The starting design was an antibody Fv that sat against the sulfur carrier subunit of molybdopterin synthase, held mainly by CDR-H2, CDR-L1 and CDR-L3. All structures and binding effects described here came from computation, not measurement.

Target sequence: MTITLKYFGLLADITQLKEEQFTFDEDTILVSALKSKIESSYPKIQNTAYNIAVNQTIVDFRATIKDQDVVAFLPPFAGG

Starting design: VH: EVTLKESGPALVKPTQTLTLTCTFSGFSLDEEGVGVGWIRQPPGKALEWLANILWIDVKAYNPSLKNRLTISKDTSKNQVVLTMTNMDPVDTATYYCARDDETGFGVWGQGTMVTVSS VL: DIQMTQSPSSLSASVGDRVTITCLASEDLRKYLAWYQQKPGKAPKLLIYAASTLQSGVPSRFSGSGSGTDYTLTISSLQPEDFATYYCQQLLKMPYTFGGGTKVEIK

Backbone model:
Amino acid sequence: MTITLKYFGLLADITQLKEEQFTFDEDTILVSALKSKIESSYPKIQNTAYNIAVNQTIVDFRATIKDQDVVAFLPPFAGG
Amino acid sequence: EVTLKESGPALVKPTQTLTLTCTFSGFSLDEEGVGVGWIRQPPGKALEWLANILWIDVKAYNPSLKNRLTISKDTSKNQVVLTMTNMDPVDTATYYCARDDETGFGVWGQGTMVTVSS
Amino acid sequence: DIQMTQSPSSLSASVGDRVTITCLASEDLRKYLAWYQQKPGKAPKLLIYAASTLQSGVPSRFSGSGSGTDYTLTISSLQPEDFATYYCQQLLKMPYTFGGGTKVEIK
């Protein structure tokens, strides 16, 4: 599957990207698996609090991600 | 000066859908790092967070109110709308909208009392 | 969900007393915590954000402290206008839960 990742606020500062695409062999993955992958790719994110939205709705770590989903990495509630 | 004001019906019958509008001034939902949230408070009880909508149209909902809530924004009118389906007498509360920013809920509306009764 | 346990649920104190209100979270909040004051018939007013940062216009007798799961609001010298209910709220992740509140009554 292929998904679009979007980064906001401090997350964009850490990645130096506003957006990127990721490809996985699986048809679906959990949000928790994506978090682990991204924290491995960008170690500074491990020490940063953030939320994940899938297709414009905030989700928890048990949510599933499927092909063509848009996944946003956002600062916690107090944006900025 | 930032202000927010809630509007909607004061009385709703059980099973009806509540629609509340938050009209605000002094900021725009086009501003980065800004959102609007809804919080309710039953008479004599604690505050309960309901939903947020962010400037990028990202939405967050209280999962205990699963599938009953919808939040939307109209940036051109400086409005946020909350709908809550299948109202019940236990949903009787004061409903507040508030600006979400780097401080949390830094500015609140005055609240609007909604009574759910046959 | 992050559970927020606020204590005490109520207290009575005299003008000039030091008042301490505690908020316990079920998991590490990383200081994403706010304190609000609410007077009867009024909307909540933000006092403290980011666990310890005083909101503009809030008297310096109010202070916030804590980290991890344990957070405290302190009023160093209680004033008559401080009669209110106080709430904590975690802002780390949804649902953005509030504590149950602490009602402060002046003796």

Binder residues carry H: or L: for the heavy or light chain, target residues have no prefix, and numbering is sequential along each chain. In CDR-H2, H:I56 lay against F8, H:V58 nestled among A53, Q56, I58 and L74, and the H:K59 backbone paired with those of Q56 and I58. H:A60 and L:M94 also leaned on I58. Toward the target's C-terminal tail, L:Y32 covered A49 and P76, while L:L91 and L:Y96 met F77, with L:Y96 also hydrogen-bonding to N51. Each candidate was built on the template, meaning the best design so far.

The first candidate was H:D100Y/L:R30H. The aspartate had grazed F77 and A78, and the arginine had skimmed Q46 through A49. Its predicted affinity seemed about the same as the template's, so it was not kept. The tyrosine settled against F77 and A78, while the histidine found no lasting partner. The pose shifted, bringing H:Y61 onto T57 and moving L:Y32 off A49 and onto A78 and G79. Gains and losses may have cancelled.

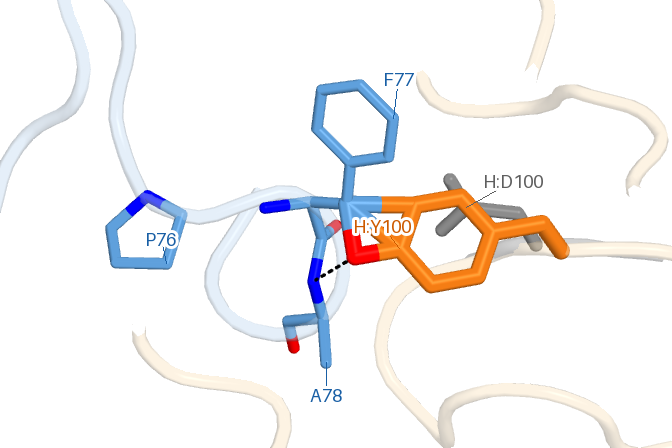
H:D100Y beside P76, F77 and A78, with the old side chain gray, the new one orange and target residues blue. Dashes in these pictures mark polar contacts in a single prediction; the text goes by what most predictions agree on, which may be fewer bonds.

H:V58E/H:E102Y replaced the valine among A53, Q56, I58 and L74, along with a glutamate that brushed A78 and G79. Set against the template, its computed binding was judged far worse. No reliable pose emerged, so there were no new contacts to read. Forcing a carboxylate into a largely nonpolar patch was a plausible cause, though the two changes were not separated.

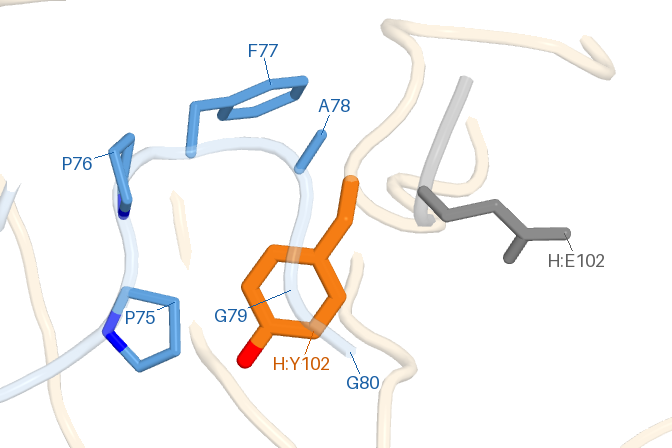
H:E102Y laid onto the earlier design's pose, with target residues P75 through G80.

H:N52F/H:K59L changed an asparagine with no consistent target contact and the lysine whose backbone paired with Q56 and I58. In the model, this made the binder far less sticky. The phenylalanine reached I58 and the leucine kept the backbone pairing, so the contacts did not explain the drop. Crowding by the ring or loss of the lysine's charge might have contributed.

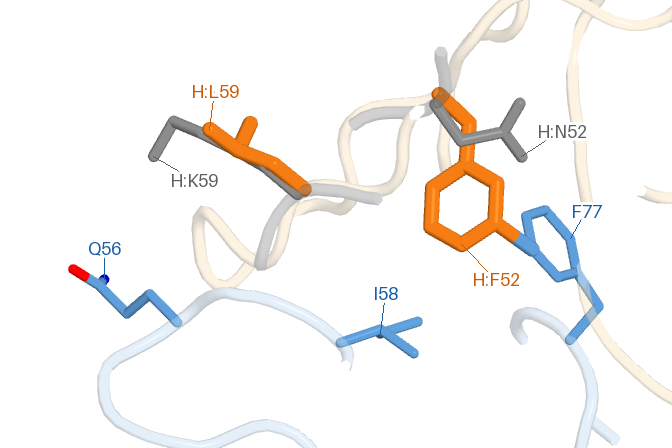
H:N52F/H:K59L near Q56, I58 and F77.

Next came H:D101F/H:E102Y in CDR-H3, where both acids had lightly touched A78 and G79, and the aspartate F77 as well. The result was a looser predicted binder than the template. The tyrosine rested on G79, but the phenylalanine held on to nothing. Trading two well-solvated charges for rings with so little to cover was probably a poor exchange.

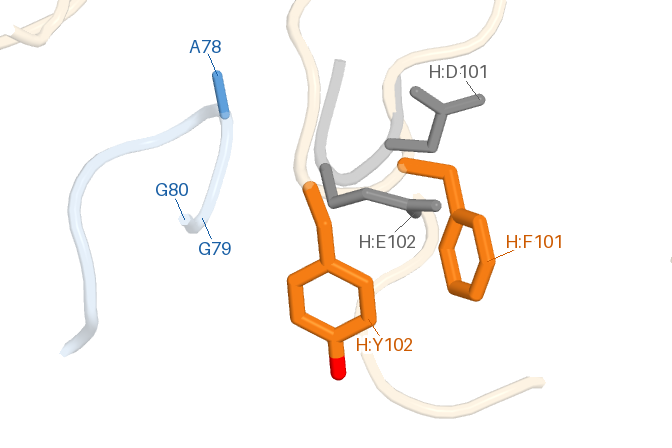
H:D101F/H:E102Y alongside A78, G79 and G80.

H:K59T altered only the lysine that paired, main chain to main chain, with Q56 and I58. Its modelled affinity appeared lower than the template's. Threonine kept the pairing and even added hydrogen bonds to T57 and the Q56 backbone. Such bonds may merely replace ones to water, and they apparently did not make up for lysine's length or charge.

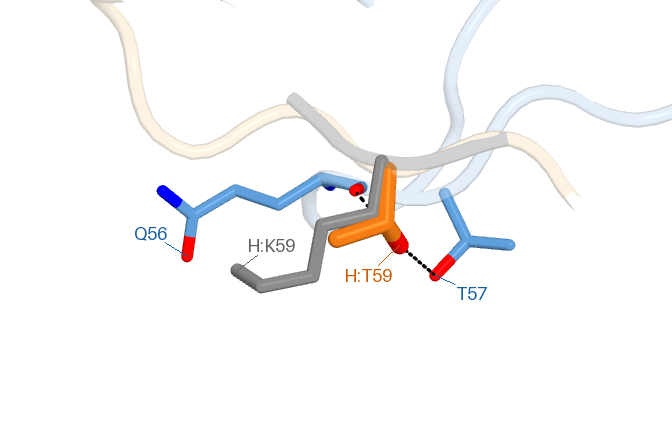
H:K59T with Q56 and T57.

H:I56L swapped in an isomer for the residue that lay on F8 and made a backbone hydrogen bond to Q56. Compared with the template, its predicted binding was rated far worse. Leucine retained both interactions, but nearby H:V58 lost its contact with A53. The β-branched shape of isoleucine may have helped seat the loop, although the visible difference was small for so large a penalty.

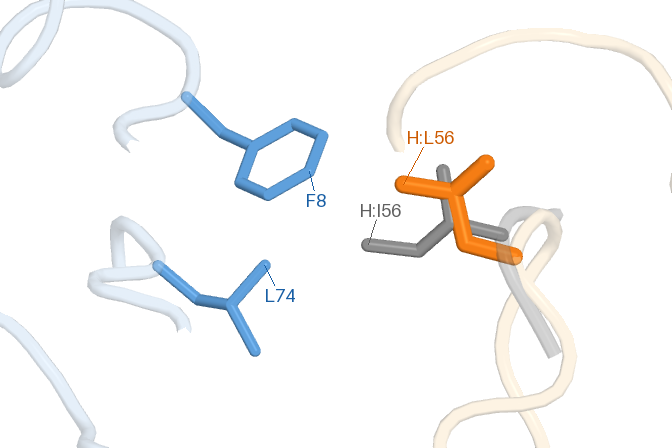
H:I56L next to F8 and L74.

In H:G104M/L:L92F, the glycine had only just reached F77, and the leucine had grazed A49, N51 and P76. The pair left the binder much less sticky in the calculation. The methionine skimmed A78, and the phenylalanine pressed on A49. Added bulk at either site could have strained the fit, but this candidate alone could not say which.

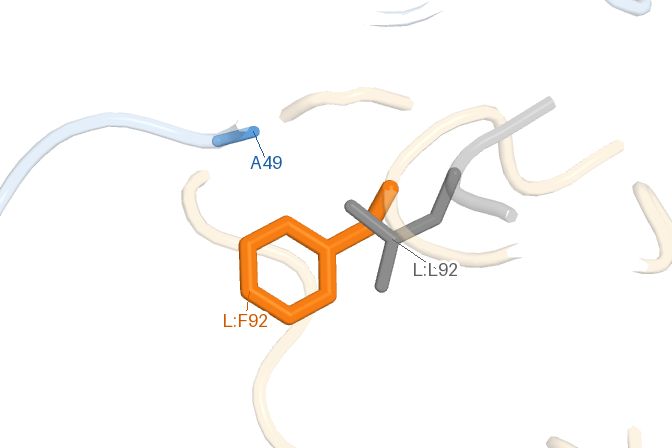
L:L92F beside A49.

H:G104M was then evaluated by itself, replacing the same glycine at the fringe of F77. It gave a binder expected to be looser than the template. Methionine made no more of F77 than glycine had, so it probably cost space or backbone freedom for no return. The milder loss suggested that L:L92F had added harm of its own in the previous pair.

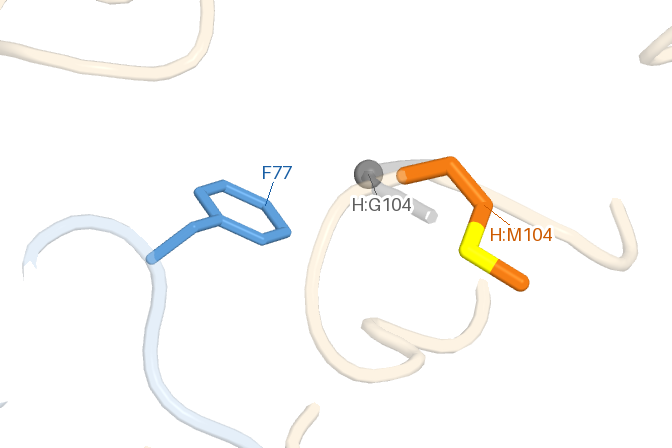
H:G104M near F77.

L:M94Q put an amide in place of the methionine that leaned on I58. Predicted affinity was apparently about unchanged, and the template stayed. Glutamine lay against I58 too, suggesting that a side chain of similar length could supply this contact even with a polar tip.

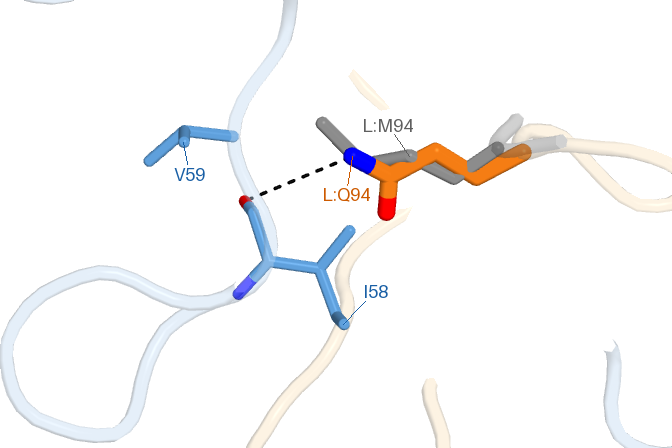
L:M94Q with I58 and V59.

H:G33L/L:Y32R changed a CDR-H1 glycine in glancing contact with G79 and the tyrosine covering A49 and P76. Weighed against the template, its modelled binding came out worse. The leucine reached F77, while the arginine kept P76 but let go of A49. Losing the flat ring may have outweighed the new contact, or the loop may have needed its glycine.

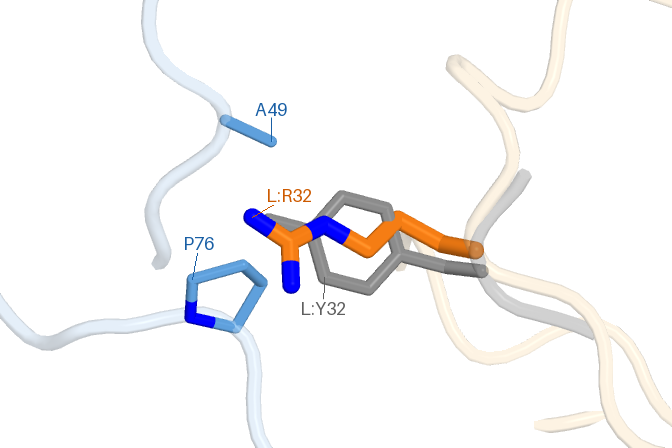
L:Y32R alongside A49 and P76.

H:K59Q tried a long, neutral side chain on the backbone that paired with Q56 and I58. By prediction, it rendered the binder less sticky. The pairing again survived. Leucine, threonine and glutamine had now all preserved it in weaker candidates, which pointed to something about lysine itself, perhaps its positive charge, that the direct contacts did not reveal.

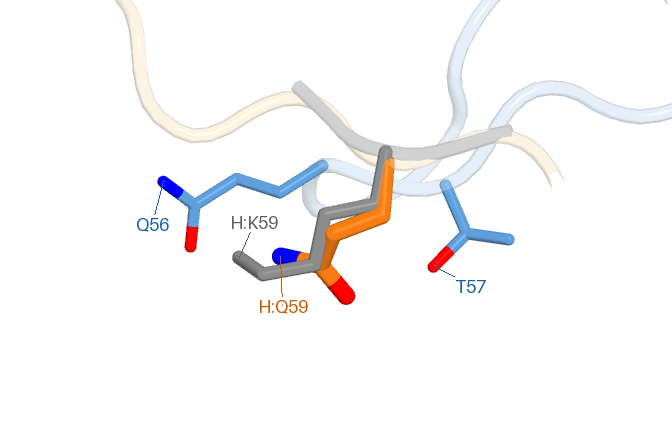
H:K59Q next to Q56 and T57.

With H:D100L, the change fell again on the aspartate that grazed F77 and A78. The resulting binder was predicted to be tighter, and it became the template. Leucine packed against F77, H:L54 joined it on that ring, and the H:E102 backbone formed hydrogen bonds with those of G79 and G80. Replacing a charge with a hydrocarbon likely gave F77 a better seat and helped the tail settle along CDR-H3. Tyrosine had also reached F77 from here without a net gain, but it was bulkier and had come with a second change.

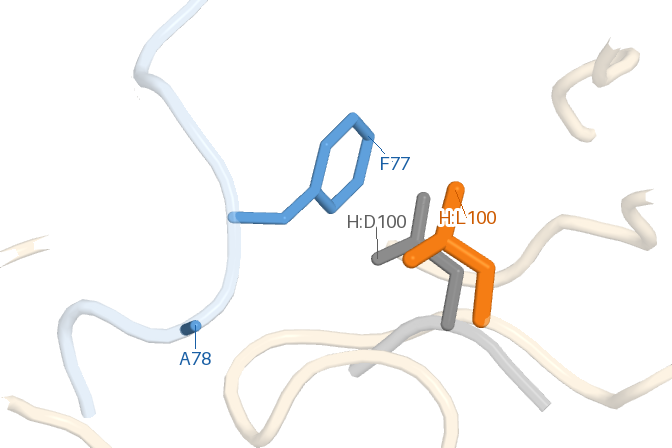
H:D100L beside F77 and A78.

On that template, L:K93L/L:M94Y replaced a lysine that brushed N51 and the methionine on I58. Computed affinity appeared higher, and both changes were carried forward with H:D100L. The tyrosine lay against N51 as well as I58 and made a backbone hydrogen bond to N51, whereas the leucine only skimmed Y50 and N51. L:Y32 traded A49 for A78, and H:E102 released G80. The tyrosine's broader coverage seemed the likelier source of the gain, but neither change was tested alone.

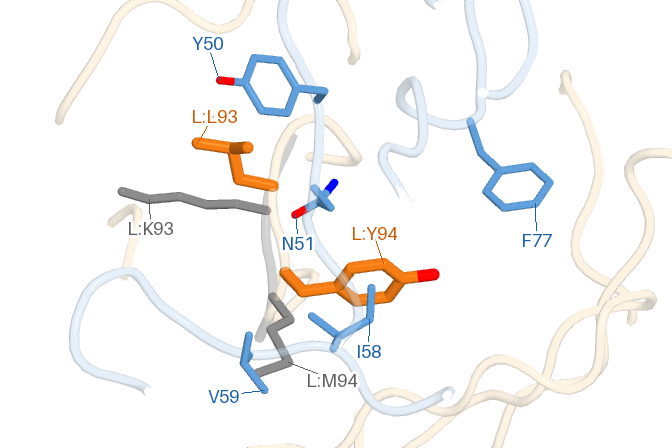
L:K93L/L:M94Y among Y50, N51, I58, V59 and F77.

L:L92V shortened a leucine that by now rested on A49 and made a backbone hydrogen bond to N51. Its predicted binding was judged roughly equivalent to the template's, and leucine was retained. Valine kept the hydrogen bond but no longer reached A49, implying that this bit of packing was worth little.

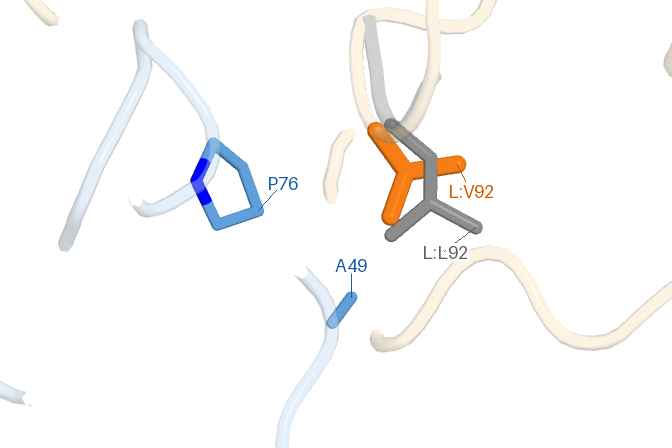
L:L92V near A49 and P76.

H:D57G removed a CDR-H2 side chain that lay against Q56. The modelled binder was left about as sticky as before, so the template stood. Glycine scarcely touched Q56, suggesting that the aspartate contributed little despite sitting between H:I56 and H:V58.

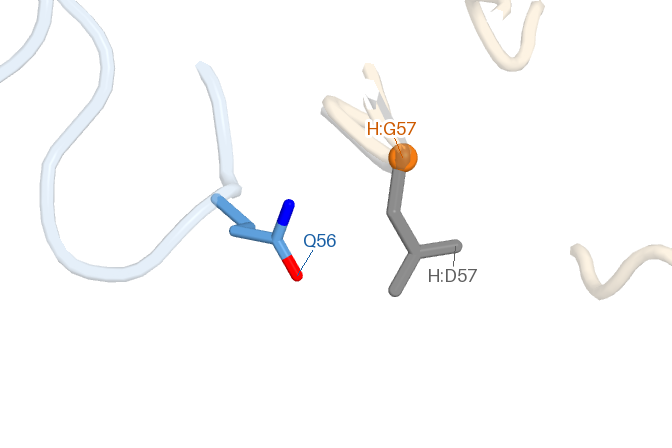
H:D57G with Q56.

H:I56S/L:L92W changed the isoleucine on F8 together with the leucine that met A49 and hydrogen-bonded to N51. This produced a far looser binder than the template in the prediction. Serine made a backbone hydrogen bond to Q56 but gave up F8, and H:V58 slipped off A53 and Q56. Tryptophan covered A49 and P76 but lost the bond to N51. Either change could have been responsible, since both echoed earlier setbacks: a disturbed H:V58 after replacing H:I56, and a large ring in place of L:L92.

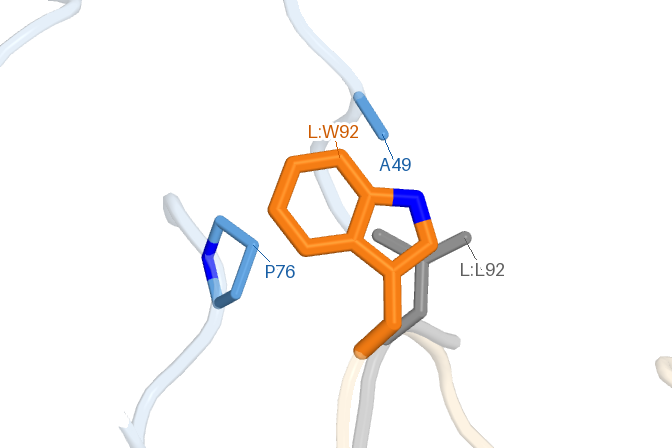
L:L92W alongside A49 and P76.

The best design overall was H:D100L/L:K93L/L:M94Y, with a confidently modelled interface and predicted binding far better than that of the starting design.

Final design: VH: EVTLKESGPALVKPTQTLTLTCTFSGFSLDEEGVGVGWIRQPPGKALEWLANILWIDVKAYNPSLKNRLTISKDTSKNQVVLTMTNMDPVDTATYYCARLDETGFGVWGQGTMVTVSS VL: DIQMTQSPSSLSASVGDRVTITCLASEDLRKYLAWYQQKPGKAPKLLIYAASTLQSGVPSRFSGSGSGTDYTLTISSLQPEDFATYYCQQLLLYPYTFGGGTKVEIK

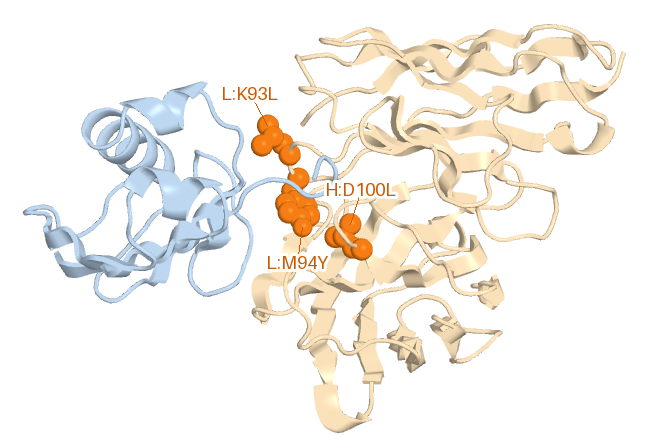
The whole final complex, with the target pale blue, the binder pale orange and the side chains that differ from the start as orange spheres.

For this target, the predictions favored keeping the core of CDR-H2: isoleucine at H:56 against F8, valine at H:58 among A53, Q56, I58 and L74, and lysine at H:59, where the backbones paired. They favored nonpolar surroundings for F77, supplied by leucine at H:100 with H:L54 and H:W55, while the L:Y32 ring lay along P76 through G79 and the H:E102 backbone held A78 in the final model. In CDR-L3 they favored tyrosine at L:94 across N51 and I58, accompanied by leucine at L:93, and a modest aliphatic residue at L:92. H:57 tolerated losing its side chain.

The predictions argued against replacing H:I56 or H:K59, even conservatively, and against bulk at H:G104. On the weaker evidence of paired changes, they also disfavored charge at H:58 or L:32, leucine at H:33, and large rings at H:52, H:101, H:102 or L:92. An extra contact alone was no guarantee of better predicted binding.